# Designing a helical minibinder against SufE

A protein surface that mixes acidic, basic and hydrophobic side chains poses a chemical problem. Covering its nonpolar groups is favorable, but nearby charges may lose water in the process and need new partners. The site studied here, on the Fe-S metabolism protein SufE from Opitutaceae, presented such a mixture to a helical binder of 85 residues. All structures and binding effects described here were predicted by computation, not measured in a laboratory.

Target sequence: MTVASKQARLVEDLGIIENAQERLAAVVDRARRLPPLGESERVEANRVTACVSAVWIVAARGDGGRLRLRSDADSPLVRGLVALLCEVYDGATPEDAAATEPDVLEQLGLLRDLTPTRRNGLAGARARIRELAAGLAG

Starting binder sequence: SEAAREEAAFAEMKRQFKLVSRQADRYARSGDPGDREELLRLVGEFLELLPTMEEIARKSPELAERADLILRALKRIAGKQGIYF

Predicted structure:
Amino acid sequence: MTVASKQARLVEDLGIIENAQERLAAVVDRARRLPPLGESERVEANRVTACVSAVWIVAARGDGGRLRLRSDADSPLVRGLVALLCEVYDGATPEDAAATEPDVLEQLGLLRDLTPTRRNGLAGARARIRELAAGLAG
Amino acid sequence: SEAAREEAAFAEMKRQFKLVSRQADRYARSGDPGDREELLRLVGEFLELLPTMEEIARKSPELAERADLILRALKRIAGKQGIYF
Repeated sequence: MTVASKQARLVEDLGIIENAQERLAAVVDRARRLPPLGESERVEANRVTACVSAVWIVAARGDGGRLRLRSDADSPLVRGLVALLCEVYDGATPEDAAATEPDVLEQLGLLRDLTPTRRNGLAGARARIRELAAGLAG
Repeated sequence: SEAAREEAAFAEMKRQFKLVSRQADRYARSGDPGDREELLRLVGEFLELLPTMEEIARKSPELAERADLILRALKRIAGKQGIYF
């Protein structure tokens, strides 16, 4: 799937939950069931430096040369939001991911109560995913 | 077609989820025993869909993921009102 089509599906599915607080809770809950990164992966090389709190993203080429993304964060809220960003990109070609800037968090109203610092950090996480994808392209 | 039946079943699941979610909000505000009885009725109706959705989910991993999202959201919403399943 493309990043755009994956985003459209996620916006449709999570948008079924009309209450914004319940929608955010669902996003956080989805991330709780993801395996955490191992200690060897929670290292500075994998840090998203734009994020003040600890956020890690690991990227690799999976089957068919498509992106496989995993993430972790110290804050459950941030972990949920970063995981959703990774999910939008996961399974896309590196070329599509590098060229695309999805606004899934905005469309689902998930940034509304965040500080400017956290909003900036999440934009940085999205930029980091694109950077990692560009490095895997070609 | 089978694809049309699958989409119709998932659409019904979404429709009933919205009814439960809205009734849960109503009961949370009112505290009225009648609103709780209606919430229980709607949850019961939703649960009647699960065997059909399980059959469809076995053939469609994508629909399985999407249905699981809705089911978990429903369990959380109902659980806030003391209803567990």

The starting binder met the target with helices 1 and 3. Its Phe17, Leu69 and Ala73 lay against a hydrophobic patch formed by the target's Leu14, Ile16 and Ile17, with salt bridges on either side. Each trial mutated the best design so far, called the baseline, and was compared with it.

## Trial 1: Positions 51 and 74

With leucine in place of Pro51 in helix 2 and valine in place of Leu74 in helix 3, the design was a far poorer predicted binder. Neither position touched the target consistently, before or after. Elsewhere, the binder's Lys18 came away from the target's Ile16, and its Ile77 from the target's Glu22. Proline shapes the backbone and valine favors helices less than leucine does, so the mutations may have disturbed the binder's own fold. The starting design remained the baseline.

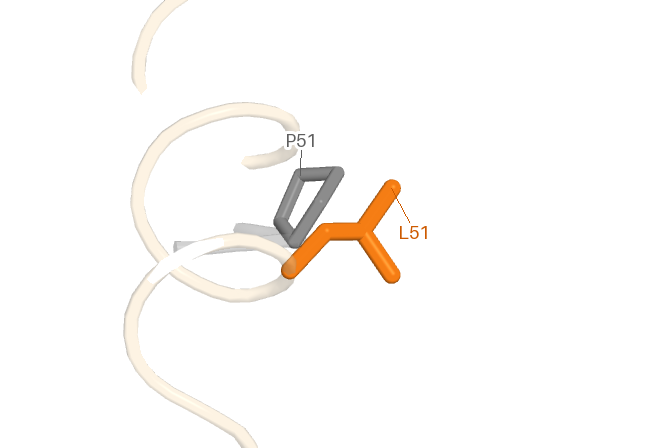
Leucine in place of Pro51, with the old side chain gray and the new one orange; target residues, blue in the close-ups, are too distant to appear here. Here and below, any dashes link polar atoms that lie close in one sampled model; the description keeps to bonds found in a majority of the models.

## Trial 2: Positions 17 and 80

Valine in place of Phe17 in helix 1, together with tyrosine in place of Lys80 in helix 3, was predicted to diminish binding greatly. The model could no longer place the binder reliably. Phe17 had covered the target's Ile16 and Ile17, and Lys80 had formed a salt bridge with the target's Glu22. Valine has less reach than phenylalanine and tyrosine lacks lysine's charge, so either change could have been responsible. Both were discarded.

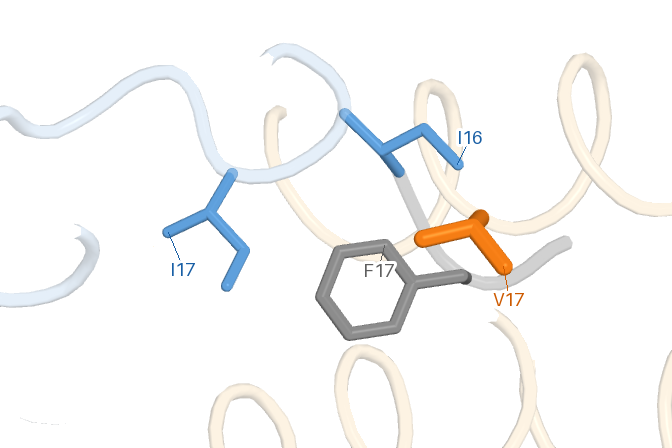
Valine in place of Phe17, shown with the target's Ile16 and Ile17.

## Trial 3: Positions 69 and 76

Helix 3 received tyrosine in place of Leu69 and leucine in place of Arg76, and the result was less likely to bind, by the model. Leu69 had rested against the target's Asp13, Leu14 and Arg30. The tyrosine lay against Leu14, Ile17, Ala26 and Arg30 and hydrogen-bonded to the backbone of Leu14. Meanwhile, binder residue 76 shifted from the target's Ala25 to Ala26 and lost its salt bridge with Glu22. That loss may have outweighed the new contacts, or the ring may have fitted poorly. The baseline stayed.

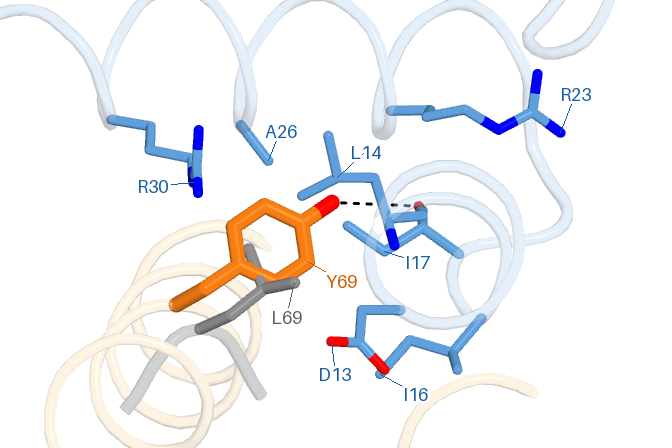
Tyrosine in place of Leu69, among target residues including Asp13, Leu14, Ile17, Ala26 and Arg30.

## Trial 4: Positions 62 and 66

Alanine in place of Glu62 and tyrosine in place of Arg66, both in helix 3, made a much poorer predicted binder. Glu62 had paired with the target's Arg9, and Arg66, though close to that same positive charge, had paired with the target's Asp13. Ala62 made no lasting contact, while Tyr66 only leaned against Asp13. The binder's Lys14 also lost its bridge to the target's Glu12. Stripping these charged groups of their partners probably explained the decline, and neither mutation was kept.

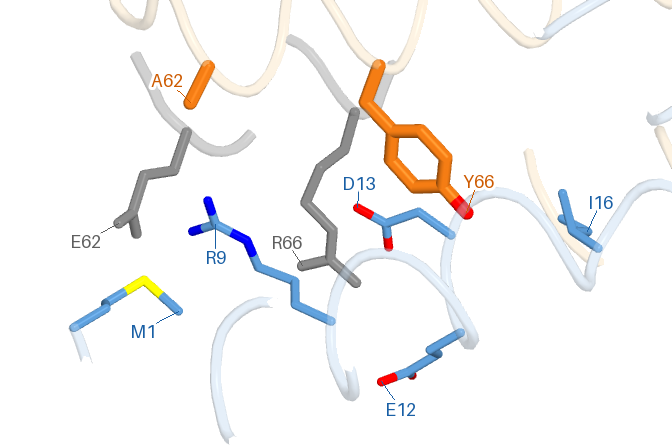
Tyrosine in place of Arg66 and alanine in place of Glu62, with the target's Arg9, Glu12, Asp13 and Ile16.

## Trial 5: Positions 18 and 72

This trial put serine in place of Lys18 in helix 1 and tyrosine in place of Arg72 in helix 3. The design was far less likely to bind, by the model, which found no dependable arrangement for the complex. Lys18 had lain against the target's Ile16, and Arg72 against the target's Arg33 despite their like charges. Long charged side chains can also pack through their hydrocarbon segments, and a short serine or a rigid ring may have been a poor substitute. The pair was dropped.

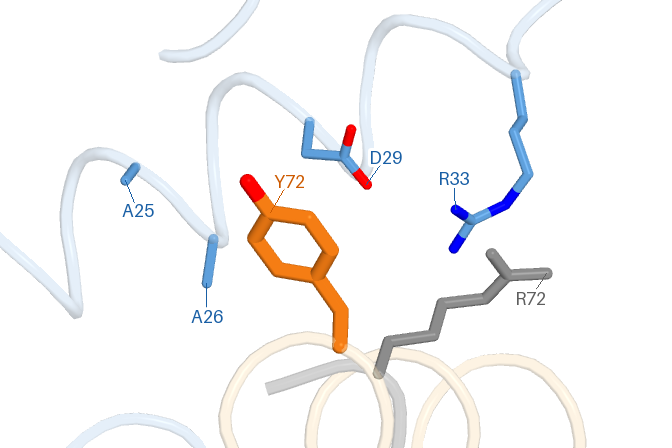
Tyrosine in place of Arg72, near the target's Ala25, Ala26, Asp29 and Arg33.

## Trial 6: Positions 22 and 73

Threonine in place of Arg22 in helix 1 and glutamate in place of Ala73 in helix 3 were predicted to diminish binding sharply. The salt bridge from Arg22 to the target's Glu18 disappeared. Glu73 still touched the target's Ile17, as alanine had, but brought a charge to a hydrophobic surface. New salt bridges formed elsewhere, while the binder's Phe17 slipped off the target's Ile17 and its Lys18 off Ile16. The added ion pairs apparently did not compensate, and the baseline was unchanged.

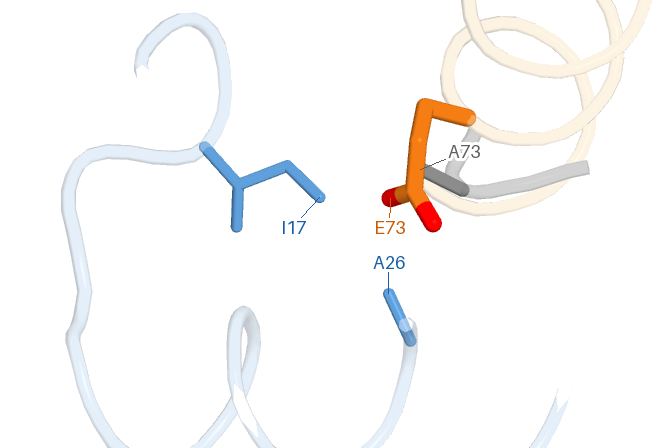
Glutamate in place of Ala73, beside the target's Ile17 and Ala26.

## Trial 7: Position 72

A single mutation in helix 3, glutamate in place of Arg72, gave a poorer predicted binder. The new side chain still lay against the target's Arg33 and turned a like-charge encounter into a salt bridge, so these contacts did not explain the outcome. Possibly the nearby Asp29 of the target disfavored another acid, especially as the binder's Asp68 already paired with Arg33. Arginine was retained.

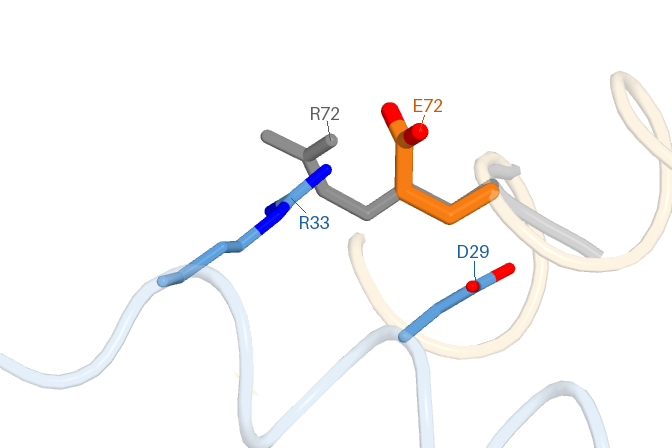
Glutamate in place of Arg72, with the target's Asp29 and Arg33.

## Trial 8: Positions 43 and 65

Isoleucine in place of Val43 in helix 2 and aspartate in place of Glu65 in helix 3 were predicted to boost binding. Neither position held a regular target contact before or after, but the interface shifted. The binder's Asp25 gained a hydrogen bond to the target's Asn19, its Leu69 reached Ile17, and its Arg72 paired with Asp29. The bridge from binder Lys14 to target Glu12 was lost, as was the packing of binder Ile77 against Glu22. These conservative changes may have adjusted how the helices sat, though neither could be credited alone. Both entered the new baseline.

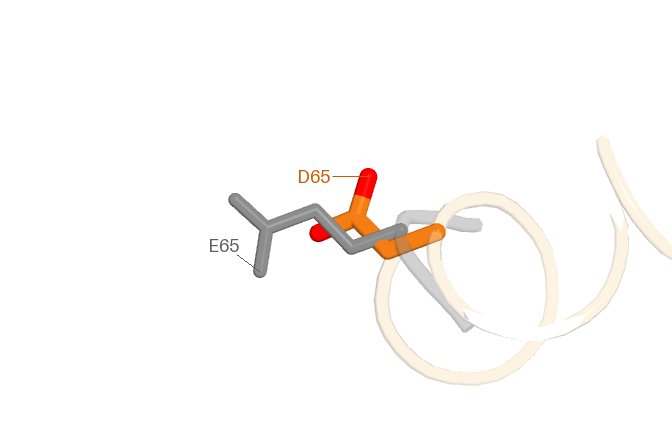
Aspartate in place of Glu65, with no target residue near enough to be drawn.

## Trial 9: Positions 14 and 66

With arginine in place of Lys14 in helix 1 and alanine in place of Arg66 in helix 3, the design was much less likely to bind, by the model. Its position on the target became uncertain. In the baseline, Lys14 had touched the target's Ile16, and Arg66 had bridged to the target's Glu12 and Asp13. Alanine could offer those acids nothing, and the bulkier arginine at position 14 evidently did not rescue the design. Neither mutation was carried forward.

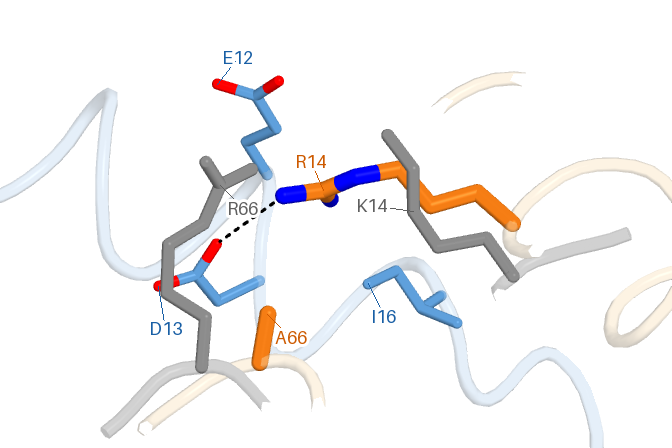
Alanine in place of Arg66 and arginine in place of Lys14, with the target's Glu12, Asp13 and Ile16.

## Trial 10: Positions 17 and 69

Tyrosine in place of Phe17 in helix 1 and glutamine in place of Leu69 in helix 3 produced a far poorer predicted binder. Tyr17 preserved the contacts with the target's Ile16 and Ile17. Gln69 still touched the target's Leu14 but left Asp13 and Ile17, hydrogen-bonding to Arg30 instead. The binder's Asp25 also lost its bond to the target's Asn19. Both mutations added polar groups at the hydrophobic patch, where shedding water was probably costly. The baseline stood.

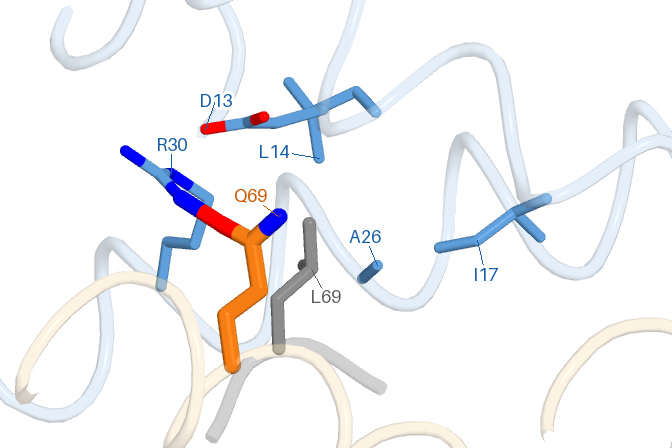
Glutamine in place of Leu69, with the target's Asp13, Leu14, Ile17, Ala26 and Arg30.

## Trial 11: Positions 14 and 66

Asparagine in place of Lys14 in helix 1 and isoleucine in place of Arg66 in helix 3 were predicted to diminish binding markedly. Asn14 only grazed the target's Ile16, and the binder's Lys18 lost its hold there too. Ile66 touched the target's Asp13 but could not maintain the salt bridges to it and Glu12. Tyrosine, alanine and isoleucine at position 66 had each accompanied a large decline, suggesting that the positive charge mattered, although each came with a second mutation. This pair was set aside.

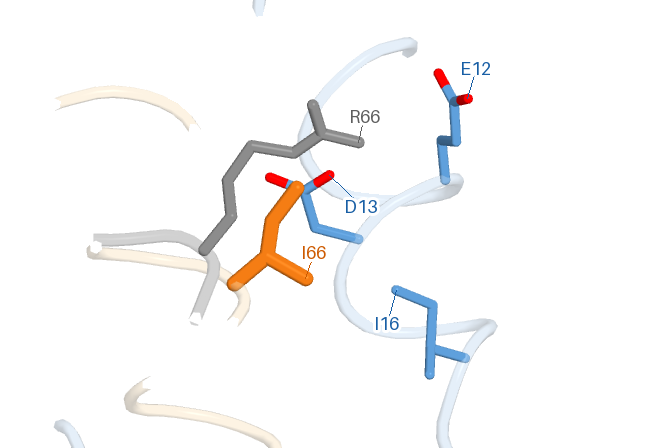
Isoleucine in place of Arg66, near the target's Glu12, Asp13 and Ile16.

## Trial 12: Position 77

Asparagine in place of Ile77, in helix 3, left the design far less likely to bind, by the model. Isoleucine had only brushed the target's Glu22, whereas asparagine hydrogen-bonded to it. However, the binder's Asp25 lost its bond to the target's Asn19 and sat near the like charge of Glu22. The binder's Leu69 moved from Ile17 toward Arg30, and its Arg72 parted from Asp29. The isoleucine may have supported the binder's shape in a way that a polar residue with a weak helix preference could not. It was kept.

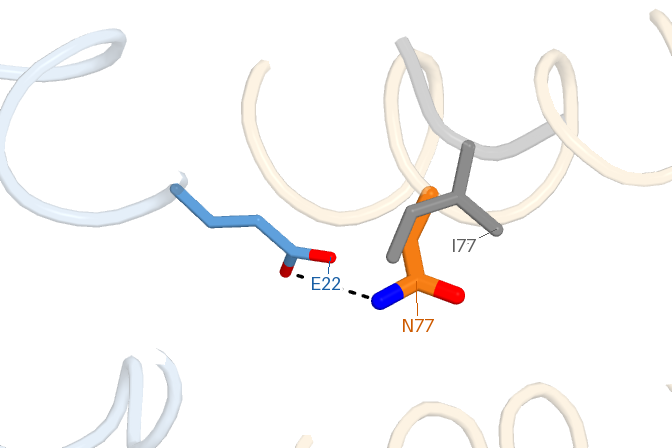
Asparagine in place of Ile77, beside the target's Glu22.

## Trial 13: Position 70

Phenylalanine in place of Ile70, in helix 3, gave a better predicted binder. Isoleucine had touched the target's Ile16, and the ring extended that contact to Asp13. The binder's Lys14 gained salt bridges to the target's Glu12 and Asp13, and its Leu69 met Arg30. In exchange, binder Asp25 lost its bond to Asn19, Arg66 its packing against Asp13, and Ala73 its contact with Ile17. The broader side chain probably filled the edge of the hydrophobic patch more fully. This design became the baseline.

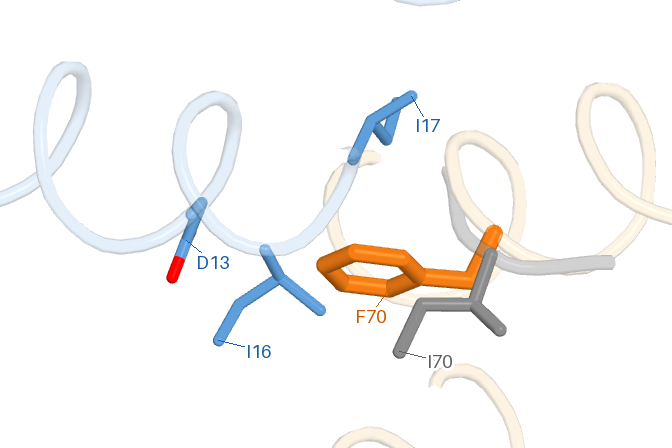
Phenylalanine in place of Ile70, with the target's Asp13, Ile16 and Ile17.

## Trial 14: Position 22

Glutamine in place of Arg22, in helix 1, was predicted to diminish binding. Arginine had formed a salt bridge with Glu18 in a loop of the target, and the shorter, neutral glutamine made no persistent contact. Threonine had lost the same bridge in trial 6, but here the mutation stood alone, giving firmer grounds to infer that the ion pair contributed. Arg22 stayed.

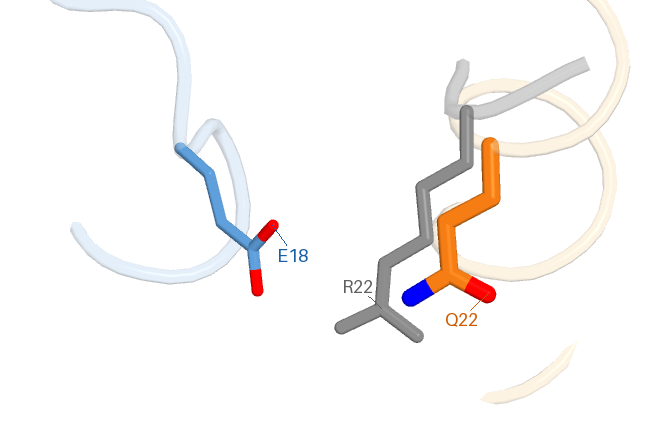
Glutamine in place of Arg22, shown with the target's Glu18.

## Trial 15: Positions 21 and 56

Alanine in place of Ser21 in helix 1 and tyrosine in place of Ile56 in helix 2 made the design more likely to bind, by the model. Neither position engaged the target consistently in either design, so the contacts offered no explanation. Alanine favors helices more than serine does, and tyrosine may have altered packing within the binder, but these remained conjectures. Both mutations joined the baseline.

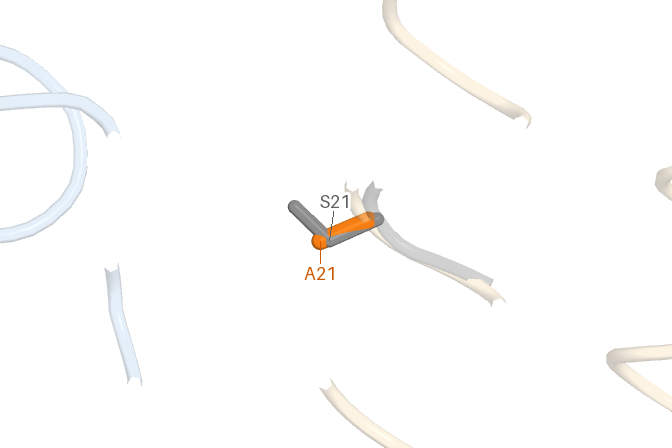
Alanine in place of Ser21, with no target residue close enough to be shown.

## Trial 16: Positions 63 and 81

Tyrosine in place of Leu63 and arginine in place of Gln81, both in helix 3, yielded a poorer predicted binder. Neither the old nor the new side chains kept contact with the target, and Arg81 formed no lasting bridge to the target's nearby Glu22. The contacts left the decline unexplained, and both mutations were discarded.

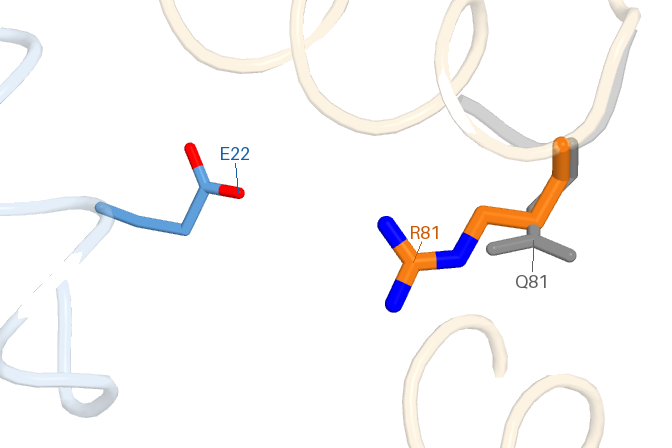
Arginine in place of Gln81, shown with the target's Glu22.

## The final design

The design from trial 15 was the best overall and a far better predicted binder than the start, with a confidently modelled interface. It carried alanine in place of Ser21, isoleucine in place of Val43, tyrosine in place of Ile56, aspartate in place of Glu65 and phenylalanine in place of Ile70.

Final binder sequence: SEAAREEAAFAEMKRQFKLVARQADRYARSGDPGDREELLRLIGEFLELLPTMEEYARKSPELADRADLFLRALKRIAGKQGIYF

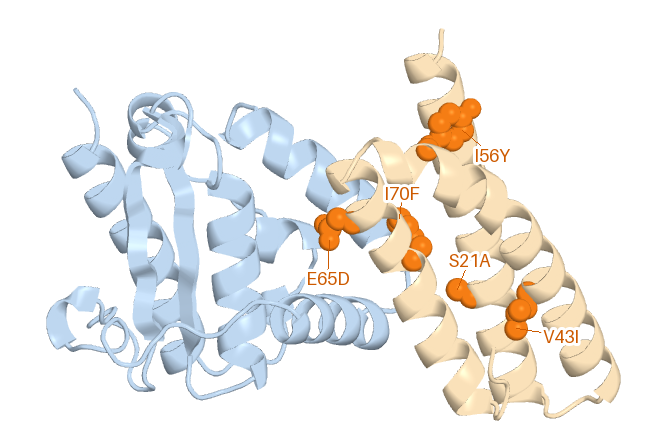
The final complex, with the target pale blue, the binder pale orange and the side chains that differ from the start as orange spheres.

## What this target wants from a binder

The predictions favored nonpolar cover for the target's Leu14, Ile16 and Ile17, supplied by the binder's Phe17, Leu69 and Phe70 and the hydrocarbon segments of Lys14 and Lys18. Single mutations supported phenylalanine over isoleucine at position 70 and isoleucine over asparagine at position 77.

Around that patch, the favored design matched charges. The binder's Lys14 met the target's Glu12 and Asp13, Arg66 met Asp13, Arg22 met Glu18, Arg72 met Asp29, and Arg76 and Lys80 met Glu22. The binder's acids, Glu62, Asp65 and Asp68, faced the target's Arg9, Arg30 and Arg33, respectively. Among these charges, only Arg22 and Arg72 were tested individually.

The predictions argued against removing these charged partners or adding polar groups at binder positions 17, 69 and 73, although much of that evidence came from paired mutations. They also discouraged choosing a residue for one new hydrogen bond or salt bridge, since such gains repeatedly accompanied poorer predicted binding.